The target was a phage tail assembly protein.

Target sequence: MKEKENELVNAEIVDQENILHLTTPLPNGQTEIYFDFAKLNGYALLACMSQAKKKDKLMTVPALSMEYQAMVAAAAAKMKYDDILNLSGPDFMAACLKAQNFLLPKEP

Starting binder: DEEYEIVRQQGIRQYNWRDQIYRDYHRRHPSEEIRRYMLDFFAQFAANVERVLRMLRRGEPRLEDLFIGYEHRNQ

Here is the predicted structure of the unmutated complex.
């Protein structure tokens, strides 16, 4: 596939699934956010879930909830939840999607 | 069954919320490049919802078992 060829040509140490390239830089000028999802343990995920339930009372599957996704993204980036909420709409949704992909089972 | 429909409705609400965020952003900052970027997110979210619904239809996993770290809730 052409995408795999481009990946080989542009081989980078950085894991692209864990990096969000911001469309709107942060106030400090930062243009990328790194999400270290692999370092989150069960305590971190349960803490995020507890807080997310307070904000999304209709949450049934946490992995589908944008509130939970945002809290998991914030934890992975070592940012505050409000920092994720203050991202531009496109950047916020991108961050939530990366968290969602981490949270869902990989195989049916 | 009842669980399937509840999760399907969650998926609809979550999709509509994302669409609202996009429409609000696009109205303020029209951009075809950002539109394509955002449409990719919608497609991926929709695929994830369908994946969860397929798993529920098969009876695996249970609703409680769809969470990473679920086993830690009981400890």
């Amino acid at each position: 596939m052409k995408e795999k060829e481009n990946e080989l040509v542009n081989a980078e140490i950085v894991d692209q699934e864990n990096i969000l390239h911001l469309t709107t830089p942060l106030p400090n000028g930062q243009t990328e956010i790194y999400f270290d999802f692999a370092k989150l343990n069960g305590y971190a995920l349960l803490a995020c879930m507890s807080q997310a339930k307070k904000k999304d009372k209709l949450m049934t599957v946490p992995a589908l909830s944008m509130e939970y996704q945002a809290m998991v993204a914030a934890a992975a980036a070592k940012m505050k939840y409000d920092d994720i909420l203050n991202l531009s709409g496109p950047d916020f949704m991108a961050a939530c999607l990366k968290a969602q992909n981490f949270l869902l089972p990989k195989e049916p | 069954d009842e669980e399937y429909e509840i999760v399907r409705q969650q998926g609809i609400r979550q999709y509509n919320w994302r669409d609202q965020i996009y429409r609000d952003y696009h109205r303020r900052h029209p951009s075809e490049e950002i539109r394509r970027y955002m449409l990719d997110f919608f497609a991926q979210f929709a695929a994830n919802v369908e994946r969860v619904l397929r798993m529920l239809r098969r009876g695996e996993p249970r609703l409680e078992d769809l969470f990473i770290g679920y086993e830690h809730r009981n400890q």

All structures and effects on binding were inferred from computational predictions, and none was measured.

Carrying glutamine 10 to glutamate and proline 61 to isoleucine, the binder was predicted to bind far better than the starting design, and this mutant became the baseline. In the first helix, Gln10 had hydrogen-bonded to the backbone of target Val61; Glu10 bonded to target Thr60 instead, despite the like charge of target Asp56 nearby. In the binder's loop, Pro61 had no stable partner, whereas Ile61 lay against target Pro105. The loop also gained hydrogen bonds from its backbone to target Ala63 and Tyr68. A better-seated loop may explain the gain, but neither substitution was tested alone.

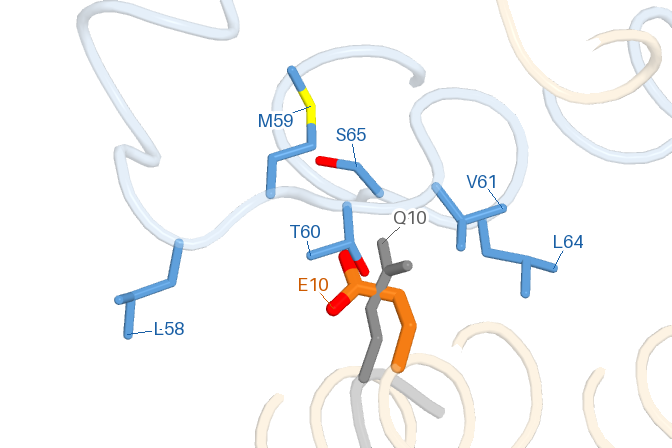
Glutamine 10 to glutamate, with the old side chain in gray, the new one in orange, and target residues including Thr60, Val61 and Leu64 in blue. Each close-up shows one of several predicted models, with close polar atoms joined by dashes; only those that persist from model to model count as bonds in the text.

For glutamate 71 to aspartate, the computed effect on binding was essentially nil, and the baseline stood. Glu71, in the third helix, had only grazed target Phe102, so the shorter acid gave up little by losing touch.

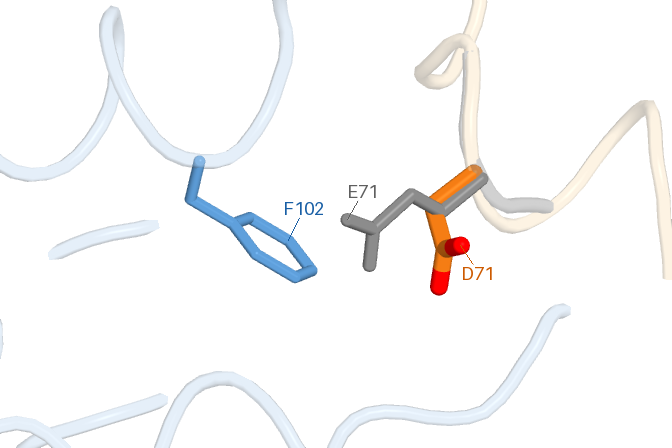
Glutamate 71 to aspartate, with target Phe102.

The phenylalanine 41 to leucine mutant was modelled as a stronger binder than the baseline and replaced it. From the second helix, Phe41 had rested on target Ala94 and Leu97; Leu41 covered Met93 and Ala94. An aliphatic side chain probably fitted this hydrophobic face of the target helix better than a flat ring.

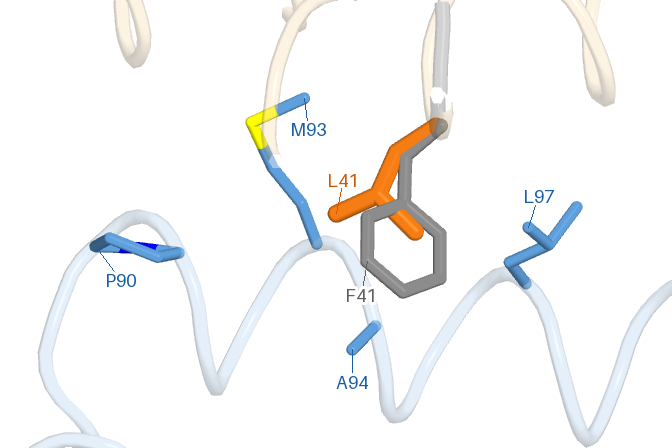
Phenylalanine 41 to leucine, with target Met93, Ala94 and Leu97.

With methionine 38 to tryptophan and leucine 66 to tryptophan, the binder was expected to hold the target less firmly, and both were dropped. Trp38, in the second helix, kept methionine's contacts with target Pro90 and Met93 and added Gly89, while binder Ile21 lost target Gly89 and Phe92. In the loop, Trp66 lacked Leu66's backbone hydrogen bond to target Ala63, and binder Ile68 lost its bond to target Tyr68. Either bulky ring could have displaced its neighbours.

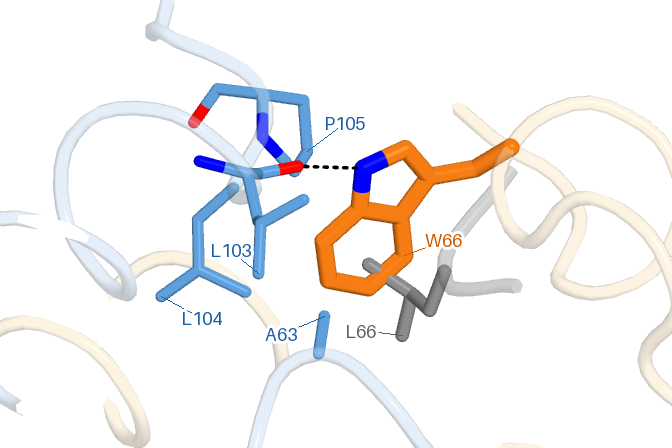
Leucine 66 to tryptophan near target Ala63, Leu104 and Pro105, with the old binder superposed on the new pose.

Carrying histidine 72 to isoleucine, the binder was predicted to bind like the baseline, so histidine stayed. Both side chains reached from the third helix to target Leu45, and a more hydrophobic partner there apparently added little.

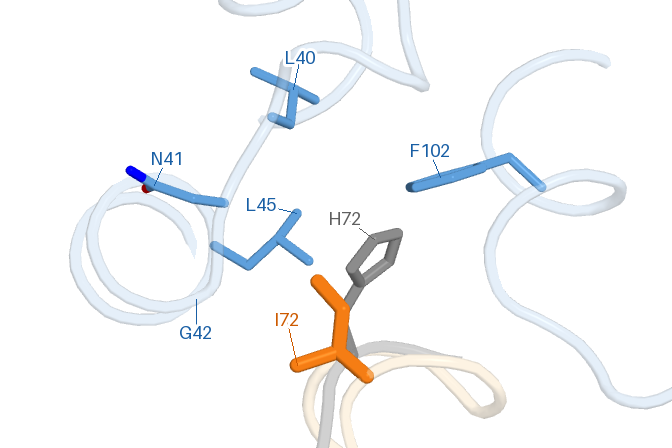
Histidine 72 to isoleucine, with target Gly42, Leu45 and Phe102.

The modelled effect of leucine 41 to isoleucine on binding was neutral, and leucine remained. Ile41 kept target Met93 and Ala94 and also reached Leu97. Both isomers touched Met93, which phenylalanine had not, suggesting that this contact mattered more than the one with Leu97.

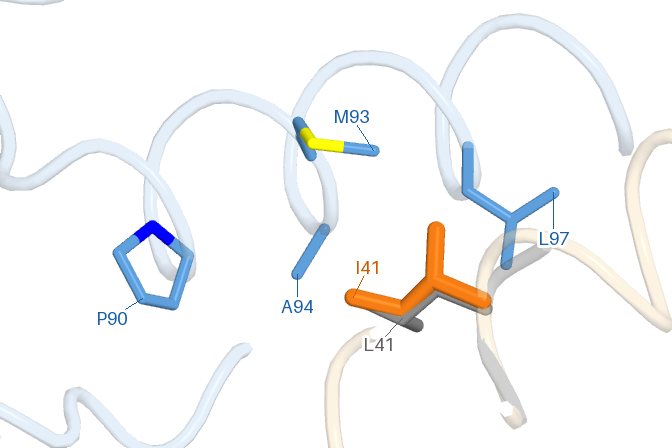
Leucine 41 to isoleucine, with target Met93, Ala94 and Leu97.

The mutant combining isoleucine 34 to asparagine with arginine 51 to tryptophan was a weaker binder in the prediction and was set aside. Both positions lay in the second helix. Polar Asn34 kept target Pro90 but lost isoleucine's contact with Thr23. Trp51 lay against target Glu107 and Pro108, without arginine's hydrogen bond to the Pro105 backbone. Binder Arg54 also lost its salt bridge to target Glu107, and binder Asn48 its bond to target Gln100. The cost could have come from poorer packing, the disrupted polar network, or both.

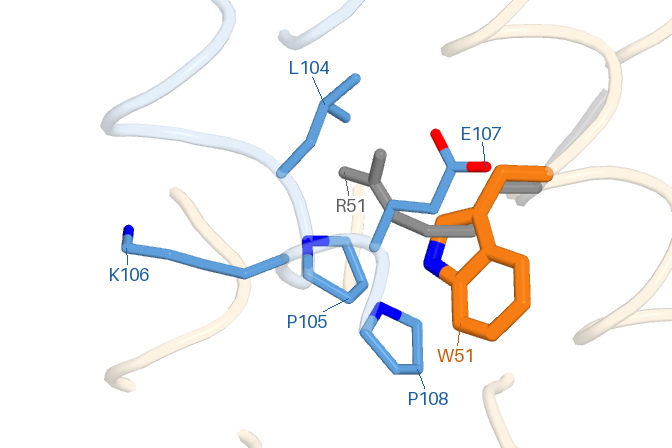
Arginine 51 to tryptophan, with target Pro105, Glu107 and Pro108.

With tyrosine 22 to phenylalanine and glutamate 71 to valine, the binder was computed to hold the target about as firmly, and neither was kept. These positions, in the first and third helices, had no lasting target contact before or after. Binder His72 picked up a hydrogen bond to the backbone of target Gly42, without evident benefit.

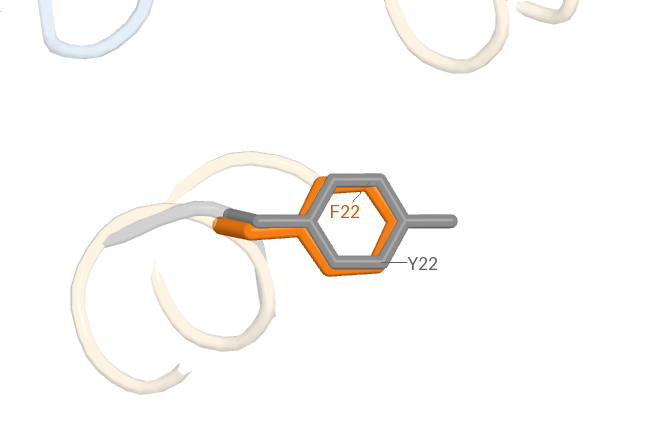
Tyrosine 22 to phenylalanine, with no target residue near enough to draw.

Carrying tyrosine 37 to serine and methionine 38 to glycine, the binder was predicted to bind worse, and the baseline was retained. Tyr37 had covered target Thr23 and Pro90, and Met38 had covered target Pro90 and Met93. Serine only brushed Pro90, and glycine made no stable contact. Binder Ile21 again lost target Gly89 and Phe92. Stripping this hydrophobic cluster was the likely cause, and glycine may also have loosened the second helix, although the substitutions' effects could not be separated.

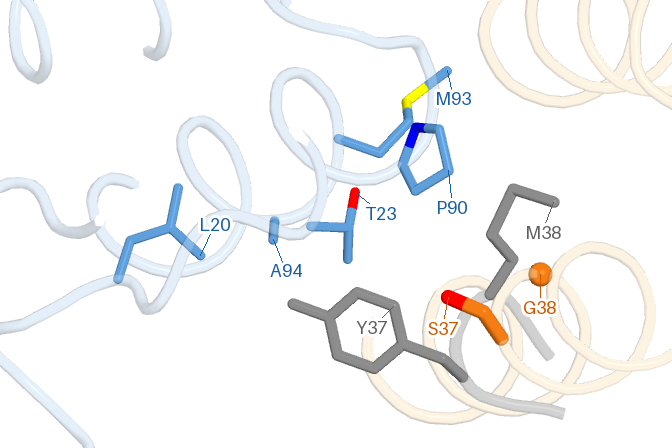
Tyrosine 37 to serine and methionine 38 to glycine, with target Thr23, Pro90 and Met93.

Tyrosine 70 to arginine had no appreciable effect on computed binding and was not adopted. In the third helix, Tyr70 had leaned on target Pro105 and shared a backbone hydrogen bond with target Leu103. Arg70 instead met target Phe102 and sat near the like charge of target Lys106. The contacts did not explain why this exchange was tolerated.

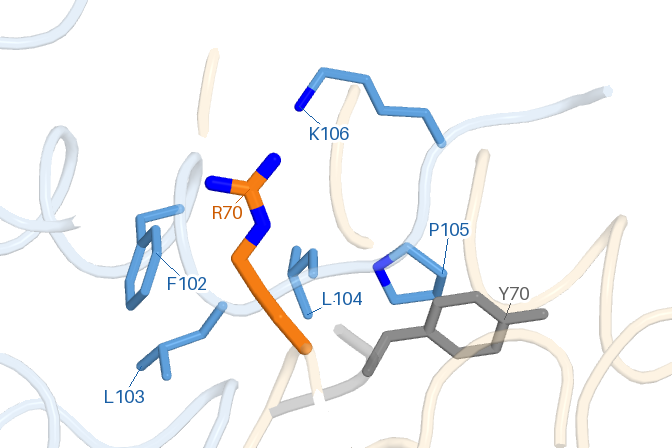
Tyrosine 70 to arginine, with target Phe102, Leu103, Pro105 and Lys106.

The isoleucine 68 to leucine mutant was much like the baseline in predicted binding, so isoleucine stayed. This loop residue kept its packing against target Leu46 and Met49 and its backbone bond to target Tyr68, while adding target Leu45. Either isomer seemed to satisfy this greasy patch.

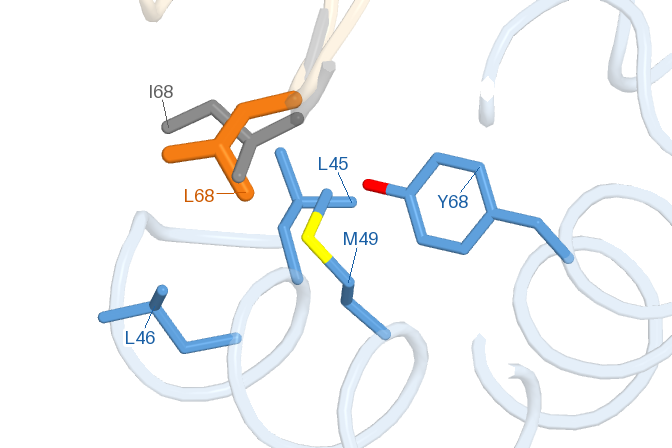
Isoleucine 68 to leucine, with target Leu45, Leu46, Met49 and Tyr68.

With tyrosine 25 to methionine and phenylalanine 67 to valine, the modelled binder held the target about as firmly, leaving the baseline unchanged. In the first helix, Met25 took over tyrosine's contact with target Pro90. In the loop, Phe67 had touched target Pro62, whereas Val67 touched target Met49, so one nonpolar contact may have paid for another.

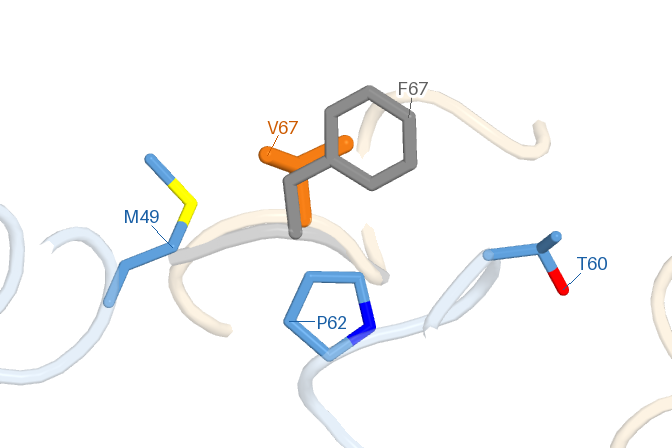
Phenylalanine 67 to valine, with target Met49, Thr60 and Pro62.

Carrying isoleucine 6 to valine, the binder was expected to bind like the baseline, which was kept. Both residues, early in the first helix, merely skimmed target Thr60 and Val61, so there was presumably little packing to lose.

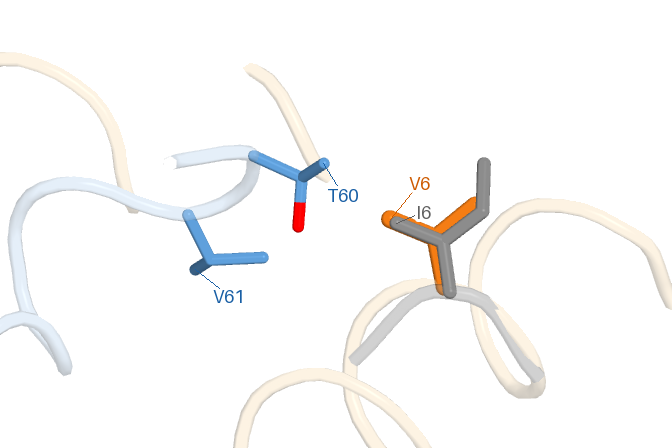
Isoleucine 6 to valine, with target Thr60 and Val61.

For methionine 55 to leucine, the predicted effect on binding was negligible, and methionine remained. From the second helix, Met55 had stretched along target Pro105, Lys106 and Glu107. The shorter leucine reached only Pro105, suggesting that the other contacts contributed little.

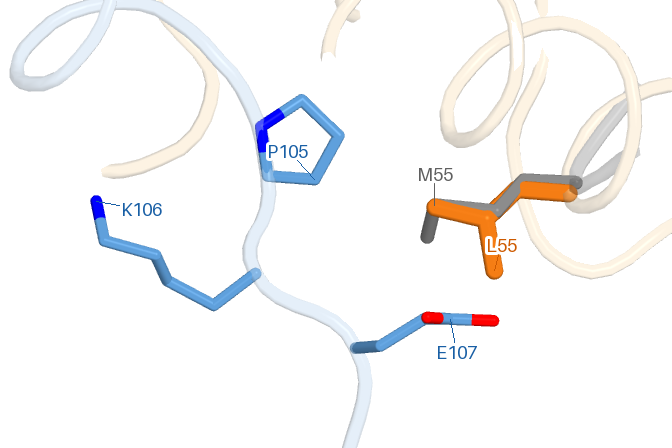
Methionine 55 to leucine, with target Pro105, Lys106 and Glu107.

The mutant pairing tryptophan 17 to leucine with phenylalanine 42 to leucine was computed to be a stronger binder and became the baseline. In the first helix, Leu17 kept target Met66 but gave up tryptophan's contact with Asp56. In the second, Leu42 met target Met93 as phenylalanine had. Elsewhere, binder Glu10 and Arg18 gained hydrogen bonds to the backbones of target Thr60 and Leu64, respectively, and binder Val49 reached Leu64. Smaller side chains may have let the helices settle closer to the target, though neither substitution could be credited alone.

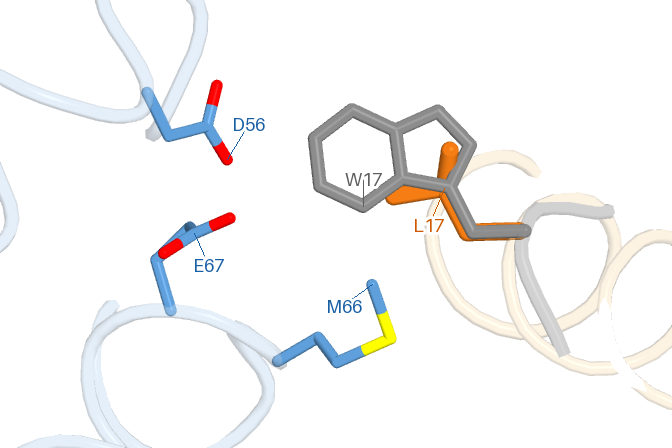
Tryptophan 17 to leucine, with target Asp56, Met66 and Glu67.

With arginine 73 to leucine, the binder was predicted to hold the target about as firmly, and arginine stayed. Arg73, in the third helix, had no consistent partner, while Leu73 lay against target Phe102. The pairing was chemically reasonable but perhaps too peripheral to matter.

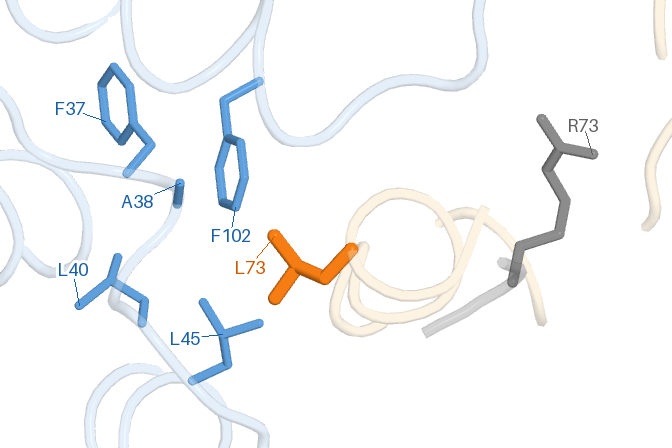
Arginine 73 to leucine near target Phe37, Leu45 and Phe102, with the old binder superposed on the new pose.

The best design overall carried glutamine 10 to glutamate, tryptophan 17 to leucine, phenylalanine 41 to leucine, phenylalanine 42 to leucine and proline 61 to isoleucine. It was predicted to bind far better than the starting design, with a confidently modelled interface.

Final binder: DEEYEIVRQEGIRQYNLRDQIYRDYHRRHPSEEIRRYMLDLLAQFAANVERVLRMLRRGEIRLEDLFIGYEHRNQ

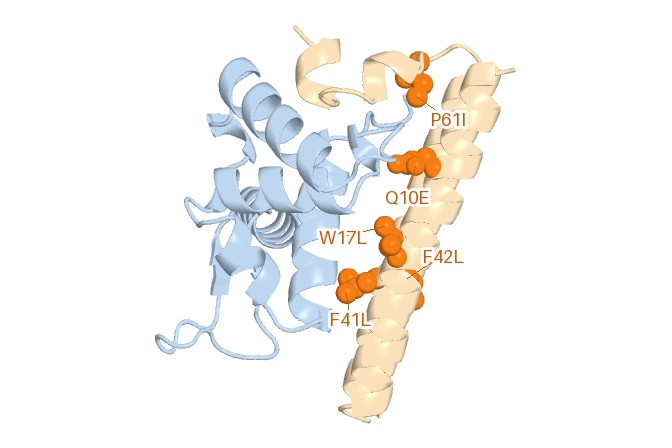
The final complex, with the target in pale blue, the binder in pale orange and the side chains that differ from the start as orange spheres.

Taken together, the predictions favored medium-sized aliphatic side chains against the target's Met66, Met93 and Ala94: leucine or isoleucine at binder position 41, and leucines at 17 and 42, tested as a pair. The largest gain came with another pair, binder Glu10 bonding to target Thr60 and binder Ile61 lying on target Pro105. The best models also kept the binder's Ile21, Ile34, Tyr37 and Met38 as hydrophobic cover around target Gly89 and Pro90. They preserved the backbone hydrogen bonds of binder residues 66 and 68, and the polar links from binder Asn48, Arg51 and Arg54 to target Gln100, Pro105 and Glu107.

The predictions disfavored tryptophans at binder positions 38 and 66, very small residues at 37 and 38, and asparagine at 34 with tryptophan at 51, each judged only as a pair. Substitutions in the third helix, and conservative ones at 6, 55 and 68, made little difference. In these models, the target preferred a binder that covered its hydrophobic patches without crowding them and kept the surrounding hydrogen bonds intact.